Minibinder design against a fatty acid-binding protein-like target from Pollicipes pollicipes

Target sequence (possibly one domain of the protein): MEQVAPMPQLGGTYALAASHNTNACMLALGIGLLTRLVARSAQPTIAVSVVGDHWRFDQAMAARSTVREFDLGVPHRFRRAVDGKEVRSVVTRQGAVLTERAVQNGRTTEIIREFADDQLRITMRISDTELRTLRGISAK

Starting binder: MKVIVVEPPPGRKFTKEEAERILRRAIAFFRALGDEEIVRMLEEVLKEVREKEPPPEYEPLFWFLRGLLIMANLDN

Folding the sequences together gives this model.
């Protein structure tokens, strides 16, 4: 029998950060490049709101925003902010982990979001076909 | 404010082709936004990546750009 524990807080506002080996990158590319990139991208953020099984993602980047609302397990559609192309998505949850399967132009990705008190950790998987294309595996 | 951390698969490194694809998509993104300064800087990195394997020191740039593209739904 599983012990009842308080649900971790799943909502909040999160900002994208370049956290891995940033010092080495700044030395290799020049101190100003990464700083200017972050400043000019307007540091992407996502605000997450949750009421029961109903979720809302408010994303902001580079002076644009995208809002989508969905219920867990129910397919929904939204348009990309940069070009308006449609994405179809289903999001499920297990504990503090959301798994999203997103489809656009016949390509499927799986995006895994893990909520912690101070982080939103994102892992992404792409279909084997698209992974080979991304890695440049070709007959050439 | 809390942070987003984009995690690579274990043991994964960006290949030349992957880095080039990320950079081209990031360039297109910033060009659509009219930020020609970022575009010029990224084009200089792209030129370097086309000539050799990306150095390990570039990994934080590529993961940041990948996170940006994921949030924009442009890195599927």
């Amino acid at each position: 029998m599983e012990q009842v524990a308080p649900m971790p807080q799943l909502g909040g506002t999160y900002a994208l950060a370049a956290s891995h080996n940033t010092n080495a990158c700044m030395l290799a590319l020049g101190i100003g490049l990464l700083t200017r990139l972050v400043a000019r991208s307007a540091q992407p953020t996502i605000a997450v709101s949750v009421v029961g099984d109903h979720w809302r993602f408010d994303q902001a980047m580079a002076a644009r925003s995208t809002v989508r609302e969905f219920d867990l397990g129910v397919p929904h559609r939204f348009r990309r902010a940069v070009d308006g192309k449609e994405v179809r998505s289903v999001v499920t949850r297990q504990g503090a982990v959301l798994t999203e399967r997103a489809v656009q132009n016949g390509r499927t990705t799986e995006i895994i979001r893990e909520f912690a008190d101070d982080q939103l950790r994102i892992t992404m998987r792409i279909s084997d076909t698209e992974l080979r294309t991304l890695r440049g595996i070709s007959a050439k | 404010m809390k942070v987003i951390v984009v995690e690579p698969p274990p043991g994964r490194k960006f290949t030349k082709e992957e880095a080039e694809r990320i950079l081209r998509r990031a360039i297109a993104f910033f060009r659509a936004l009219g930020d020609e300064e970022i575009v010029r800087m990224l084009e200089e990195v792209l030129k370097e990546v086309r000539e050799k394997e990306p150095p390990p020191e570039y990994e934080p740039l590529f993961w940041f750009l990948r996170g940006l593209l994921i949030m924009a739904n442009l890195d599927n």

All structures here were computed, and each change in binding reflects a model's assessment of the predicted interface rather than a measurement.

1. With Glu37Asp, Ile38Tyr and Ile70Glu, the design was expected to be a weaker binder than its parent, the starting sequence. In the binder's second helix, Glu37 had rested against target Arg40, and Ile38 against target Arg36, Leu37 and Arg40. Ile70, in the third helix, had touched target Met124. Crowding by tyrosine or a charge beside methionine could have hurt, but the variant had no reliable pose and the edits could not be judged separately.

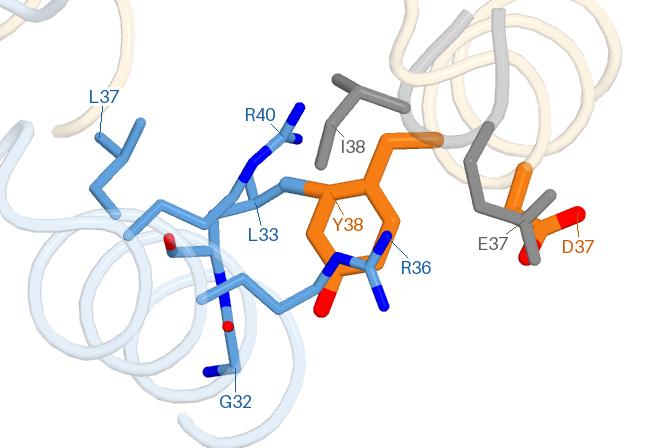
Ile38Tyr and Glu37Asp near target Arg36, Leu37 and Arg40, with old side chains gray, new ones orange and target residues blue, as in all the close-ups. Only one of the repeated predictions is pictured each time, with dashes for its possible hydrogen bonds; the discussion ignores those that don't recur across predictions.

2. Met41Glu alone gave a design expected to bind more weakly. This second-helix methionine had lain against target Leu33 and Arg36. The model could not place the variant with confidence, but the result suggested that nonpolar cover for the leucine was worth more than a possible charge pair with the arginine.

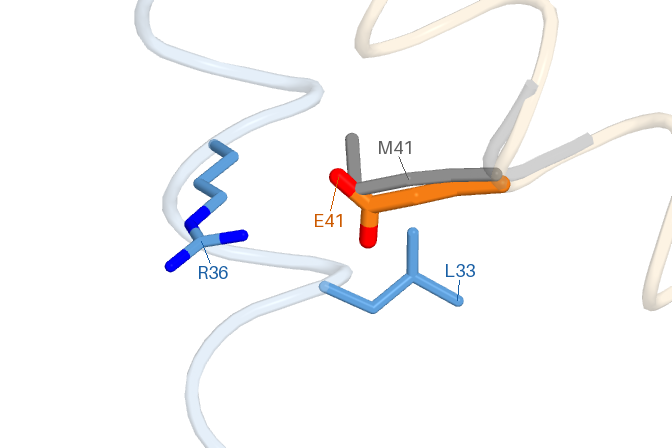
Met41Glu beside target Leu33 and Arg36, with the variant laid onto the parent's pose.

3. Asp75Leu left the expected binding about the same, and the parent was kept. Both side chains, in the binder's C-terminal loop, touched target Met124. Elsewhere, binder Lys2 gained a hydrogen bond to the backbone of target Gly11 and binder Asn76 reached target Arg107, while binder Phe30 left target Ser41. A greasier residue here offered no evident advantage.

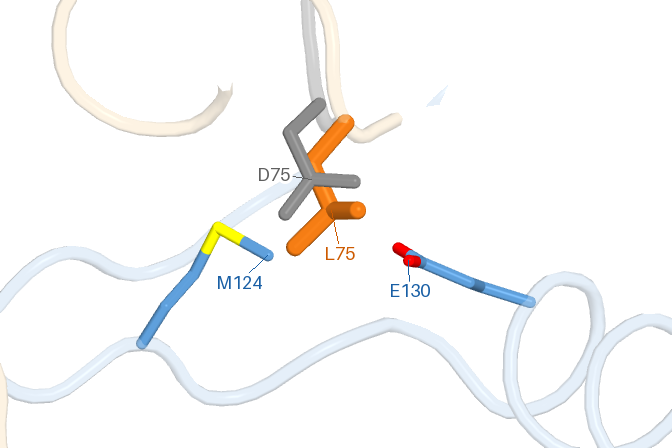
Asp75Leu with target Met124 and Glu130.

4. Glu17Asp, Glu37Leu and Leu65Met together made for a weaker expected binder. Glu17, in the binder's first helix, had had no consistent target contact. Glu37 had met target Arg40, and Leu65, in the third helix, target Leu37. Removing an acid near arginine or loosening a leucine pair was each a plausible cost, though no dependable structure emerged to distinguish them.

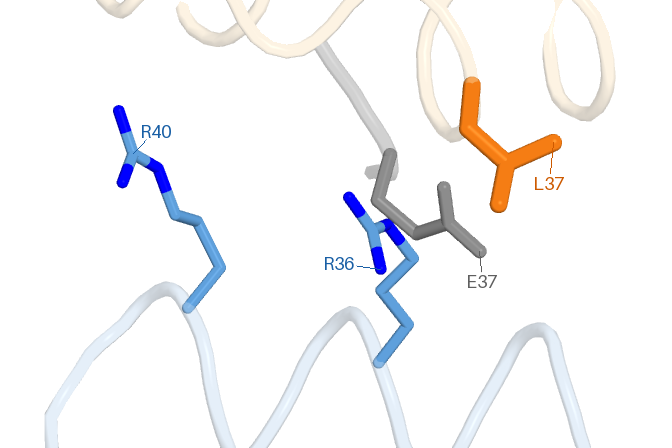
Glu37Leu near target Arg36 and Arg40.

5. The Met71Gly variant was expected to be a weaker binder. Near the end of the binder's third helix, Met71 had packed against target Pro44 and Thr45 and made a backbone hydrogen bond to target Gln59. Glycine could in principle keep that bond, but it offers no side chain for packing and tends to destabilize helices. Either might explain the loss, although the variant's placement was uncertain.

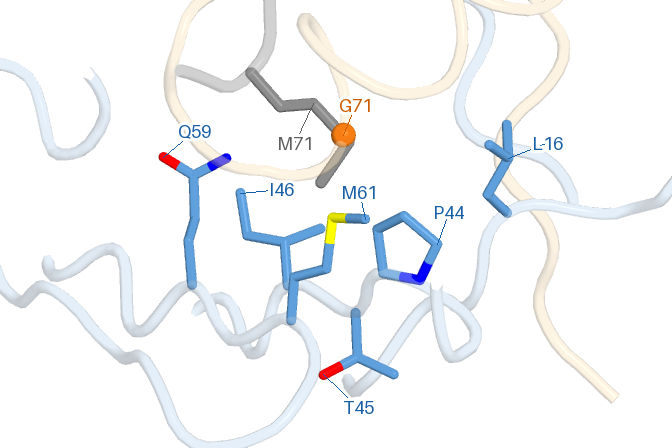
Met71Gly among target Leu16, Pro44, Thr45, Ile46, Gln59 and Met61.

6. Combining Val5Gly, Glu7Lys and Met41Glu lowered the expected binding, and no trustworthy pose came out. Val5, in the binder's N-terminal strand, had touched target Gln119 and paired with the backbones of target Leu120 and Ile122. Binder Glu7 had formed a salt bridge with target Arg121, which lysine would be likely to repel. Met41Glu had already been unfavorable alone, so the others' share was unclear.

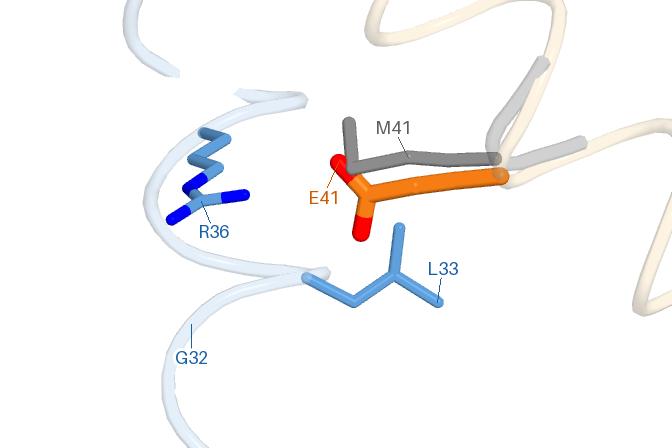
Met41Glu near target Gly32, Leu33 and Arg36, with the variant superimposed on the parent's pose.

7. Val5Gly by itself was also expected to give a weaker binder. Valine's branched side chain favors the extended shape needed to pair with the target strand at Leu120 and Ile122. Glycine probably made that shape more costly to hold, besides giving up contact with target Gln119, though the modelled complex was too uncertain to confirm this.

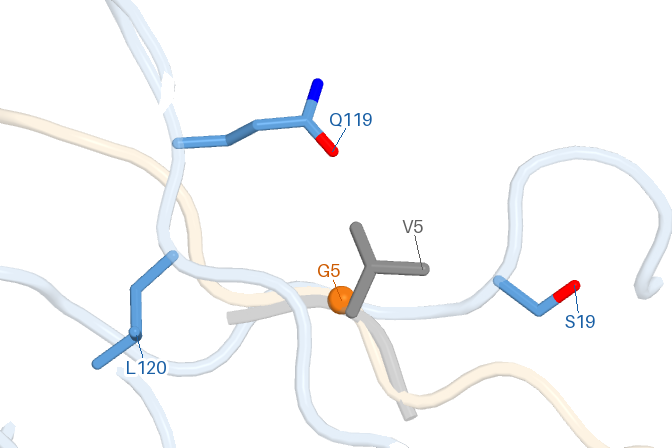
Val5Gly beside target Ser19, Gln119 and Leu120.

8. Val3Thr, Leu74Phe and Asn76Gln produced a design expected to be a stronger binder, and it became the parent. Thr3, branched like valine, kept the strand's contact with target Ala17 and its backbone bonds to target Asp118 and Leu120. In the C-terminal loop, Phe74 added target Arg80 to leucine's contact with Val82, and the longer Gln76 reached target Arg107 as well as Thr109. Binder Asp35 also gained a salt bridge with target Arg36. Wider coverage by the loop was a reasonable explanation, but no single edit could be credited.

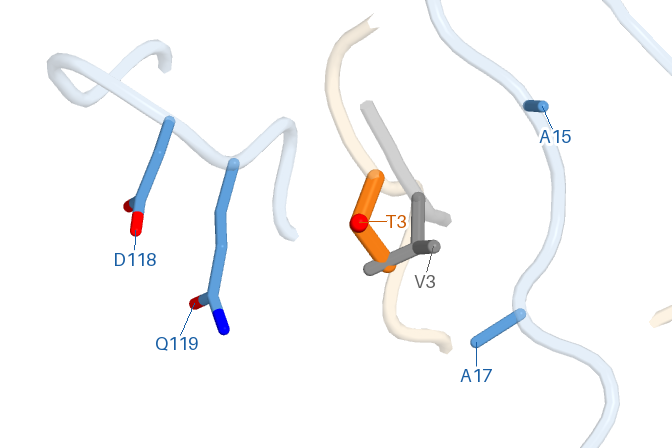
Val3Thr with target Ala15, Ala17, Asp118 and Gln119.

9. After Lys2Ser, the design was expected to be a much weaker binder than the new parent. Lys2 had paired its backbone with target Thr13 and Ala15, lain against target Tyr14, Asp117 and Asp118, and hydrogen-bonded to the Asp117 backbone. The variant could not be positioned reliably. Serine presumably lacked both the reach and the positive charge that suited this acidic spot.

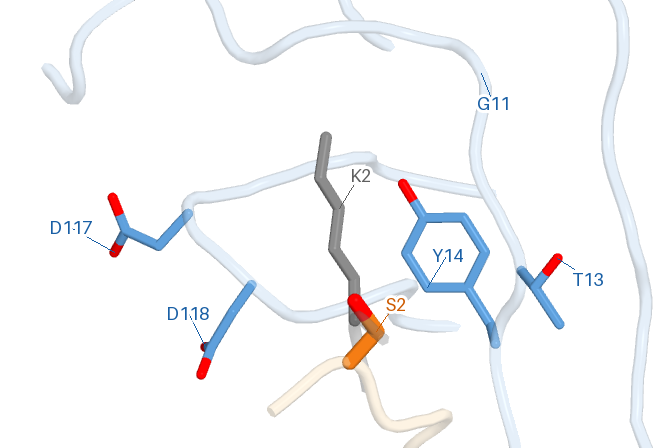
Lys2Ser near target Gly11, Thr13, Tyr14, Asp117 and Asp118.

10. Expected binding fell sharply with Met71Ser. In this parent, binder Met71 had touched target Leu16 and Pro44 while keeping its backbone bond to target Gln59. As with glycine, no convincing pose was found, and the two results suggested that a small residue could not fill this largely nonpolar site.

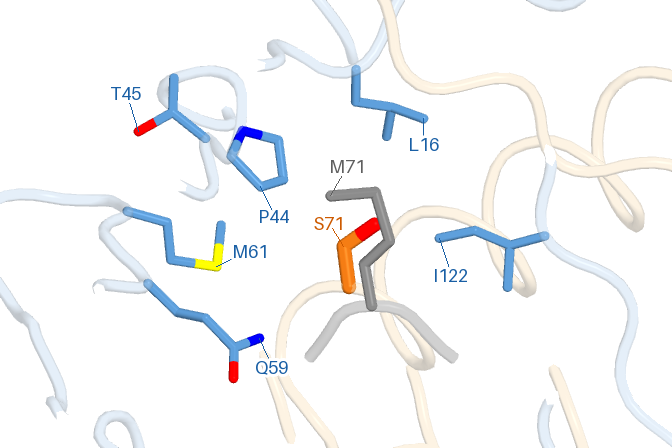
Met71Ser among target Leu16, Pro44, Thr45, Gln59, Met61 and Ile122.

11. Phe74Asp yielded a far weaker expected binder, with no well-defined placement. The binder's ring had covered target Arg80 and Val82. Aspartate might have seemed a natural partner for arginine, but both leucine and phenylalanine had offered the valine a nonpolar surface, which a short, charged side chain could not supply.

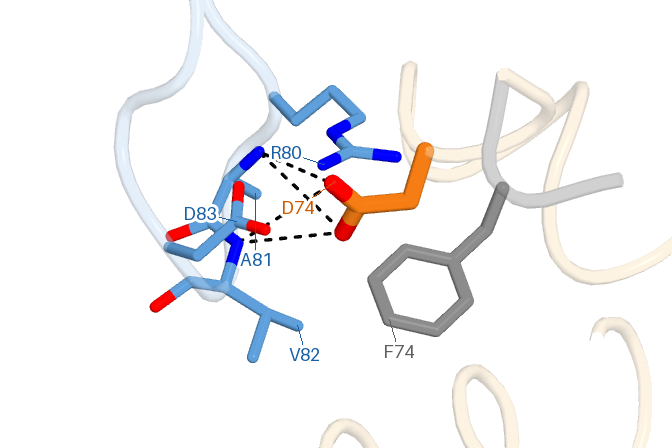
Phe74Asp beside target Arg80, Ala81, Val82 and Asp83.

12. The design carrying Ile38Val, Glu57Leu and Phe74Leu was expected to bind much more weakly. Valine shortened the binder side chain facing target Arg36, Leu37 and Arg40. Leu57 replaced a third-helix acid beside target Ala28, and Leu74 undid the enlargement that had reached target Arg80. Thinner packing may have contributed, but the pose was unresolved and the cause could not be assigned.

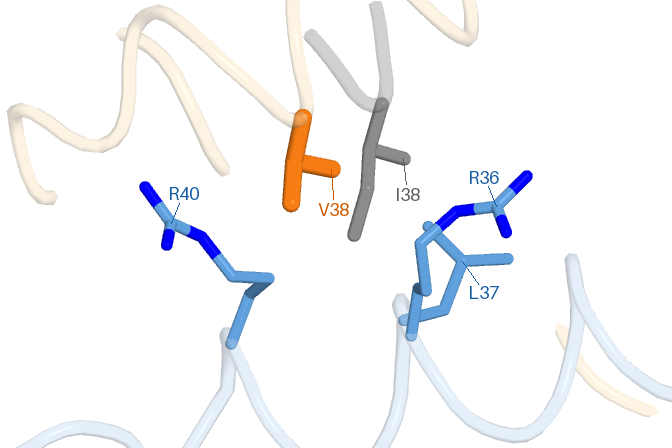
Ile38Val facing target Arg36, Leu37 and Arg40.

13. Val5Trp, Glu37Tyr and Met71Phe were together expected to make a much weaker binder. Trp5 kept the strand pairing but traded target Gln119 for His20 and Arg121, while Tyr37 touched target Arg36 as glutamate had. Phe71 left target Leu16, kept Pro44 and Gln59, and added Thr45, Ile46 and Met61. Meanwhile, binder Phe30, Met41 and Leu65 lost target Arg40, Gly32 and Leu37, respectively. The extra bulk may have disturbed the fit along the target's helices, though which edit was responsible remained open.

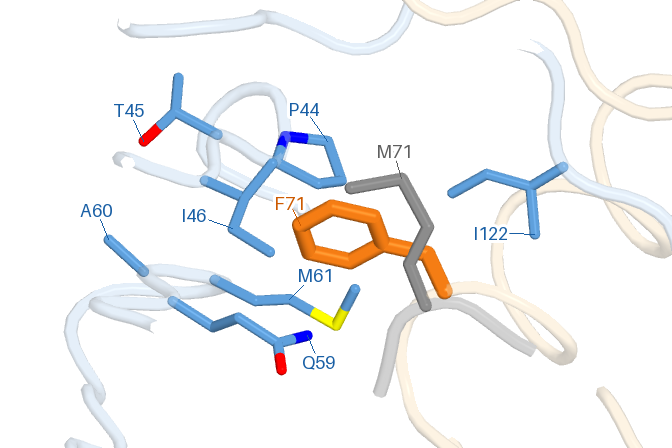
Met71Phe among target Pro44, Thr45, Ile46, Gln59, Met61 and Ile122.

14. A much weaker binder was also expected from Glu57Ser, Pro60Gly and Met71Phe, all in the third helix. Ser57 had no steady partner where glutamate had met target Ala28. Gly60 only grazed target Cys25, whereas proline had rested on it and on Thr22. Phe71 again spread onto target Thr45, Ile46 and Met61, but the binder shifted, losing its Ile4 backbone bond to target Ala17, its Asp35 salt bridge to target Arg36 and its Asn73 backbone bond to target Gln104. Phe71 was never tried alone, so it could not be singled out.

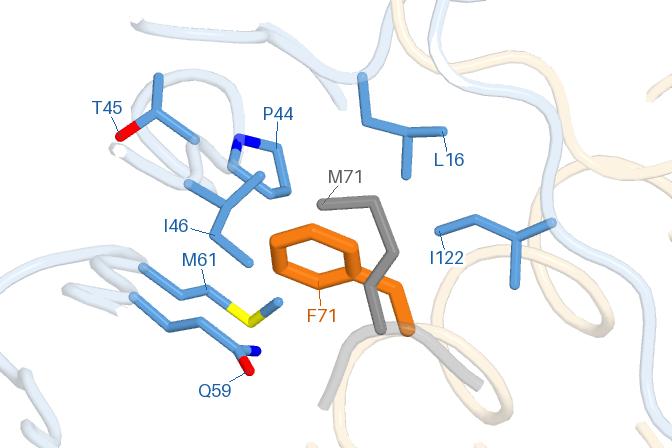
Met71Phe with target Leu16, Pro44, Thr45, Ile46, Gln59, Met61 and Ile122.

15. Ile4Phe caused a large drop in expected binding. Binder Ile4 had nestled among target Tyr14, Ala15, Leu16, Leu120 and Ile122, with backbone bonds to Ala15 and Ala17. A rigid ring was probably too large for this enclosed spot and may have disrupted the strand pairing, although the model offered no firm structure to check.

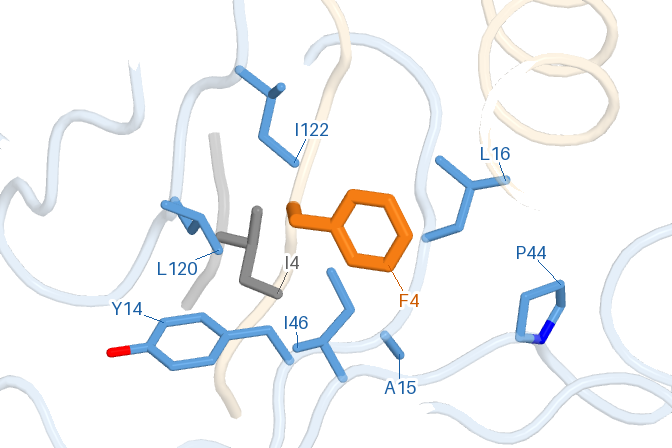
Ile4Phe among target Tyr14, Ala15, Leu16, Leu120 and Ile122.

16. Glu57Tyr, tried alone, was expected to be a weaker binder. Glutamate had lain against target Ala28, whereas tyrosine merely brushed target Cys25 and Leu29. Binder Leu68 gained target Pro44, but binder Phe30, Asp35 and Met41 lost their links to target Arg40, Arg36 and Gly32, respectively. The ring seemed to find no good seat and may have nudged the neighboring helices.

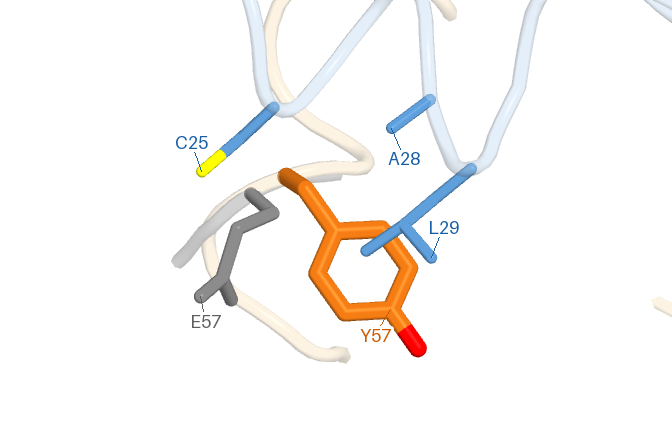
Glu57Tyr near target Cys25, Ala28 and Leu29.

17. With Phe30Trp, the design was expected to bind about as well as the parent, which stayed in place. Either ring, on the binder's first helix, contacted target Leu37 and Arg40. Binder Phe64 gained target Ser41, while a few other interactions lapsed, including that of binder Leu33 with target Ala62. The site apparently had room for a larger aromatic without rewarding it.

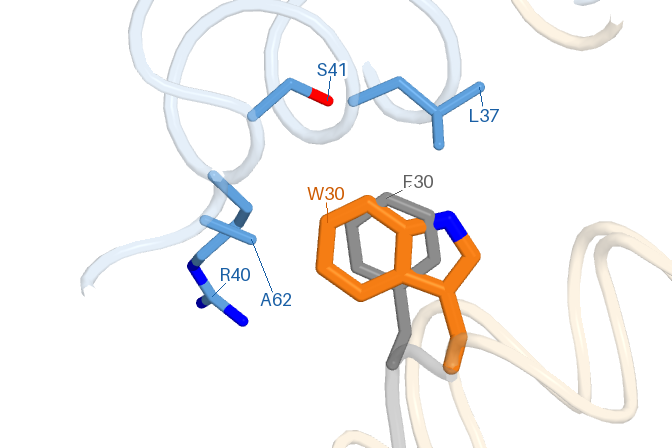
Phe30Trp with target Leu37, Arg40, Ser41 and Ala62.

18. Arg66Gln was expected to make a stronger binder and was carried forward. Arginine, in the binder's third helix, had scarcely reached target Met124, but glutamine settled against it. Binder Arg21, Phe64 and Leu68 also picked up target Ile126, Val38 and Ser41, respectively, although some contacts went, including binder Met71 with target Leu16. A shorter, neutral side chain was probably easier to accommodate beside the methionine.

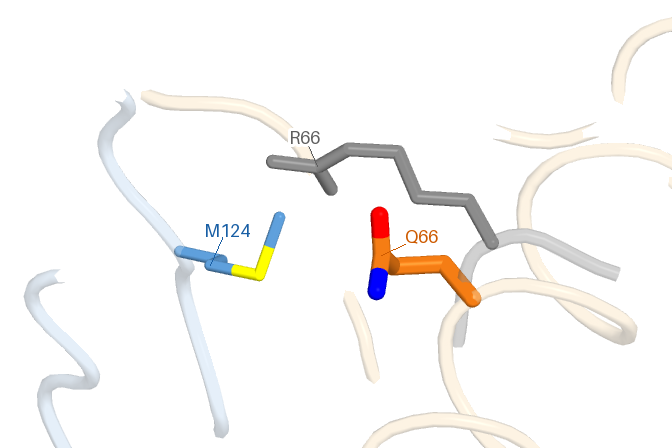
Arg66Gln beside target Met124.

19. Arg21Val raised the expected binding over the Gln66 parent and was kept. Arginine, in the binder's first helix, had touched target Ile126 and Leu134 and formed a salt bridge with target Glu130. Valine gave up the bridge but packed against the same residues. Binder Arg25 was no longer close to the like-charged target Arg80, and binder Val5 and Val6 gained target Arg121 and Ile122, respectively, though binder Glu7 lost its backbone bond to target Ile122. A compact nonpolar residue seemed to suit this patch better than the charge pair had.

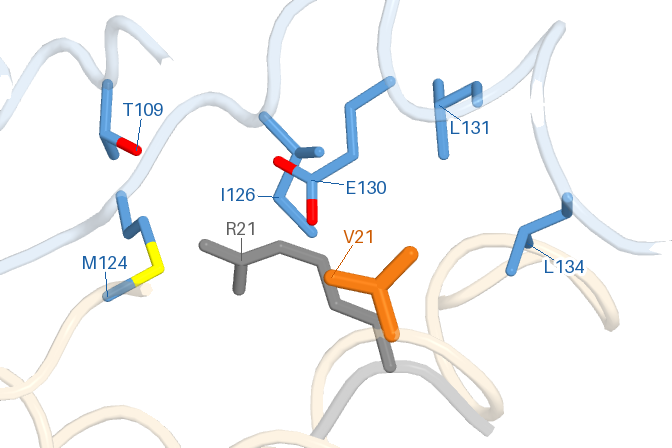
Arg21Val near target Met124, Ile126, Glu130, Leu131 and Leu134.

The best design carried Val3Thr, Arg21Val, Arg66Gln, Leu74Phe and Asn76Gln. It had a confidently predicted interface and was expected to be a much stronger binder than the starting design.

Final binder: MKTIVVEPPPGRKFTKEEAEVILRRAIAFFRALGDEEIVRMLEEVLKEVREKEPPPEYEPLFWFLQGLLIMANFDQ

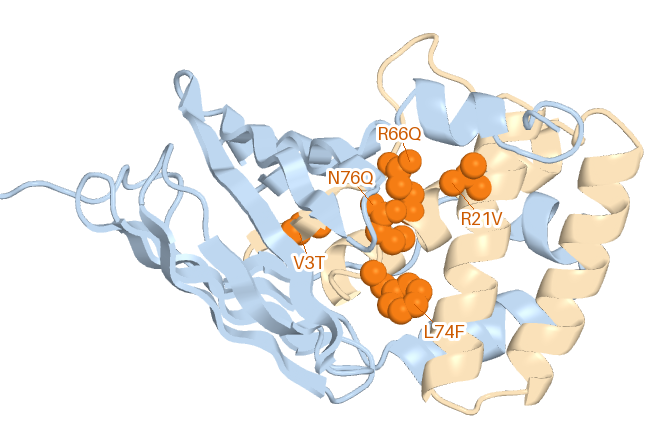
The whole final complex, with the target pale blue, the binder pale orange and the side chains that differ from the start as orange spheres.

The predictions favored a binder whose N-terminal strand paired with the target backbone at Thr13 and Ala15 on one side and Asp118 to Ile122 on the other. Along that strand they preferred a long, basic residue at position 2 near target Asp118, isoleucine over phenylalanine at 4, and valine over glycine at 5.

On the binder's helices, they favored methionine at 41 against target Leu33 and at 71 against target Pro44, and either aromatic tried at 30 over target Leu37. Binder Ile38, Leu61, Phe64 and Leu65 also covered the target's nonpolar helical face, though none was tested alone. Around target Met124 and Ile126, the predictions preferred glutamine at 66 and valine at 21 to arginine. In the final model, binder Gln66 hydrogen-bonded to the Met124 backbone, and binder Arg25 formed a salt bridge with target Glu130. The C-terminal loop did best with phenylalanine at 74 over target Arg80 and Val82 and glutamine at 76 by target Arg107 and Thr109, changes that arrived together with Thr3.

The substitutions to avoid, as predicted, were acids at binder positions 41 and 74 despite the nearby target arginines, very small residues at 2, 5 and 71, and aromatic rings at 4 and 57.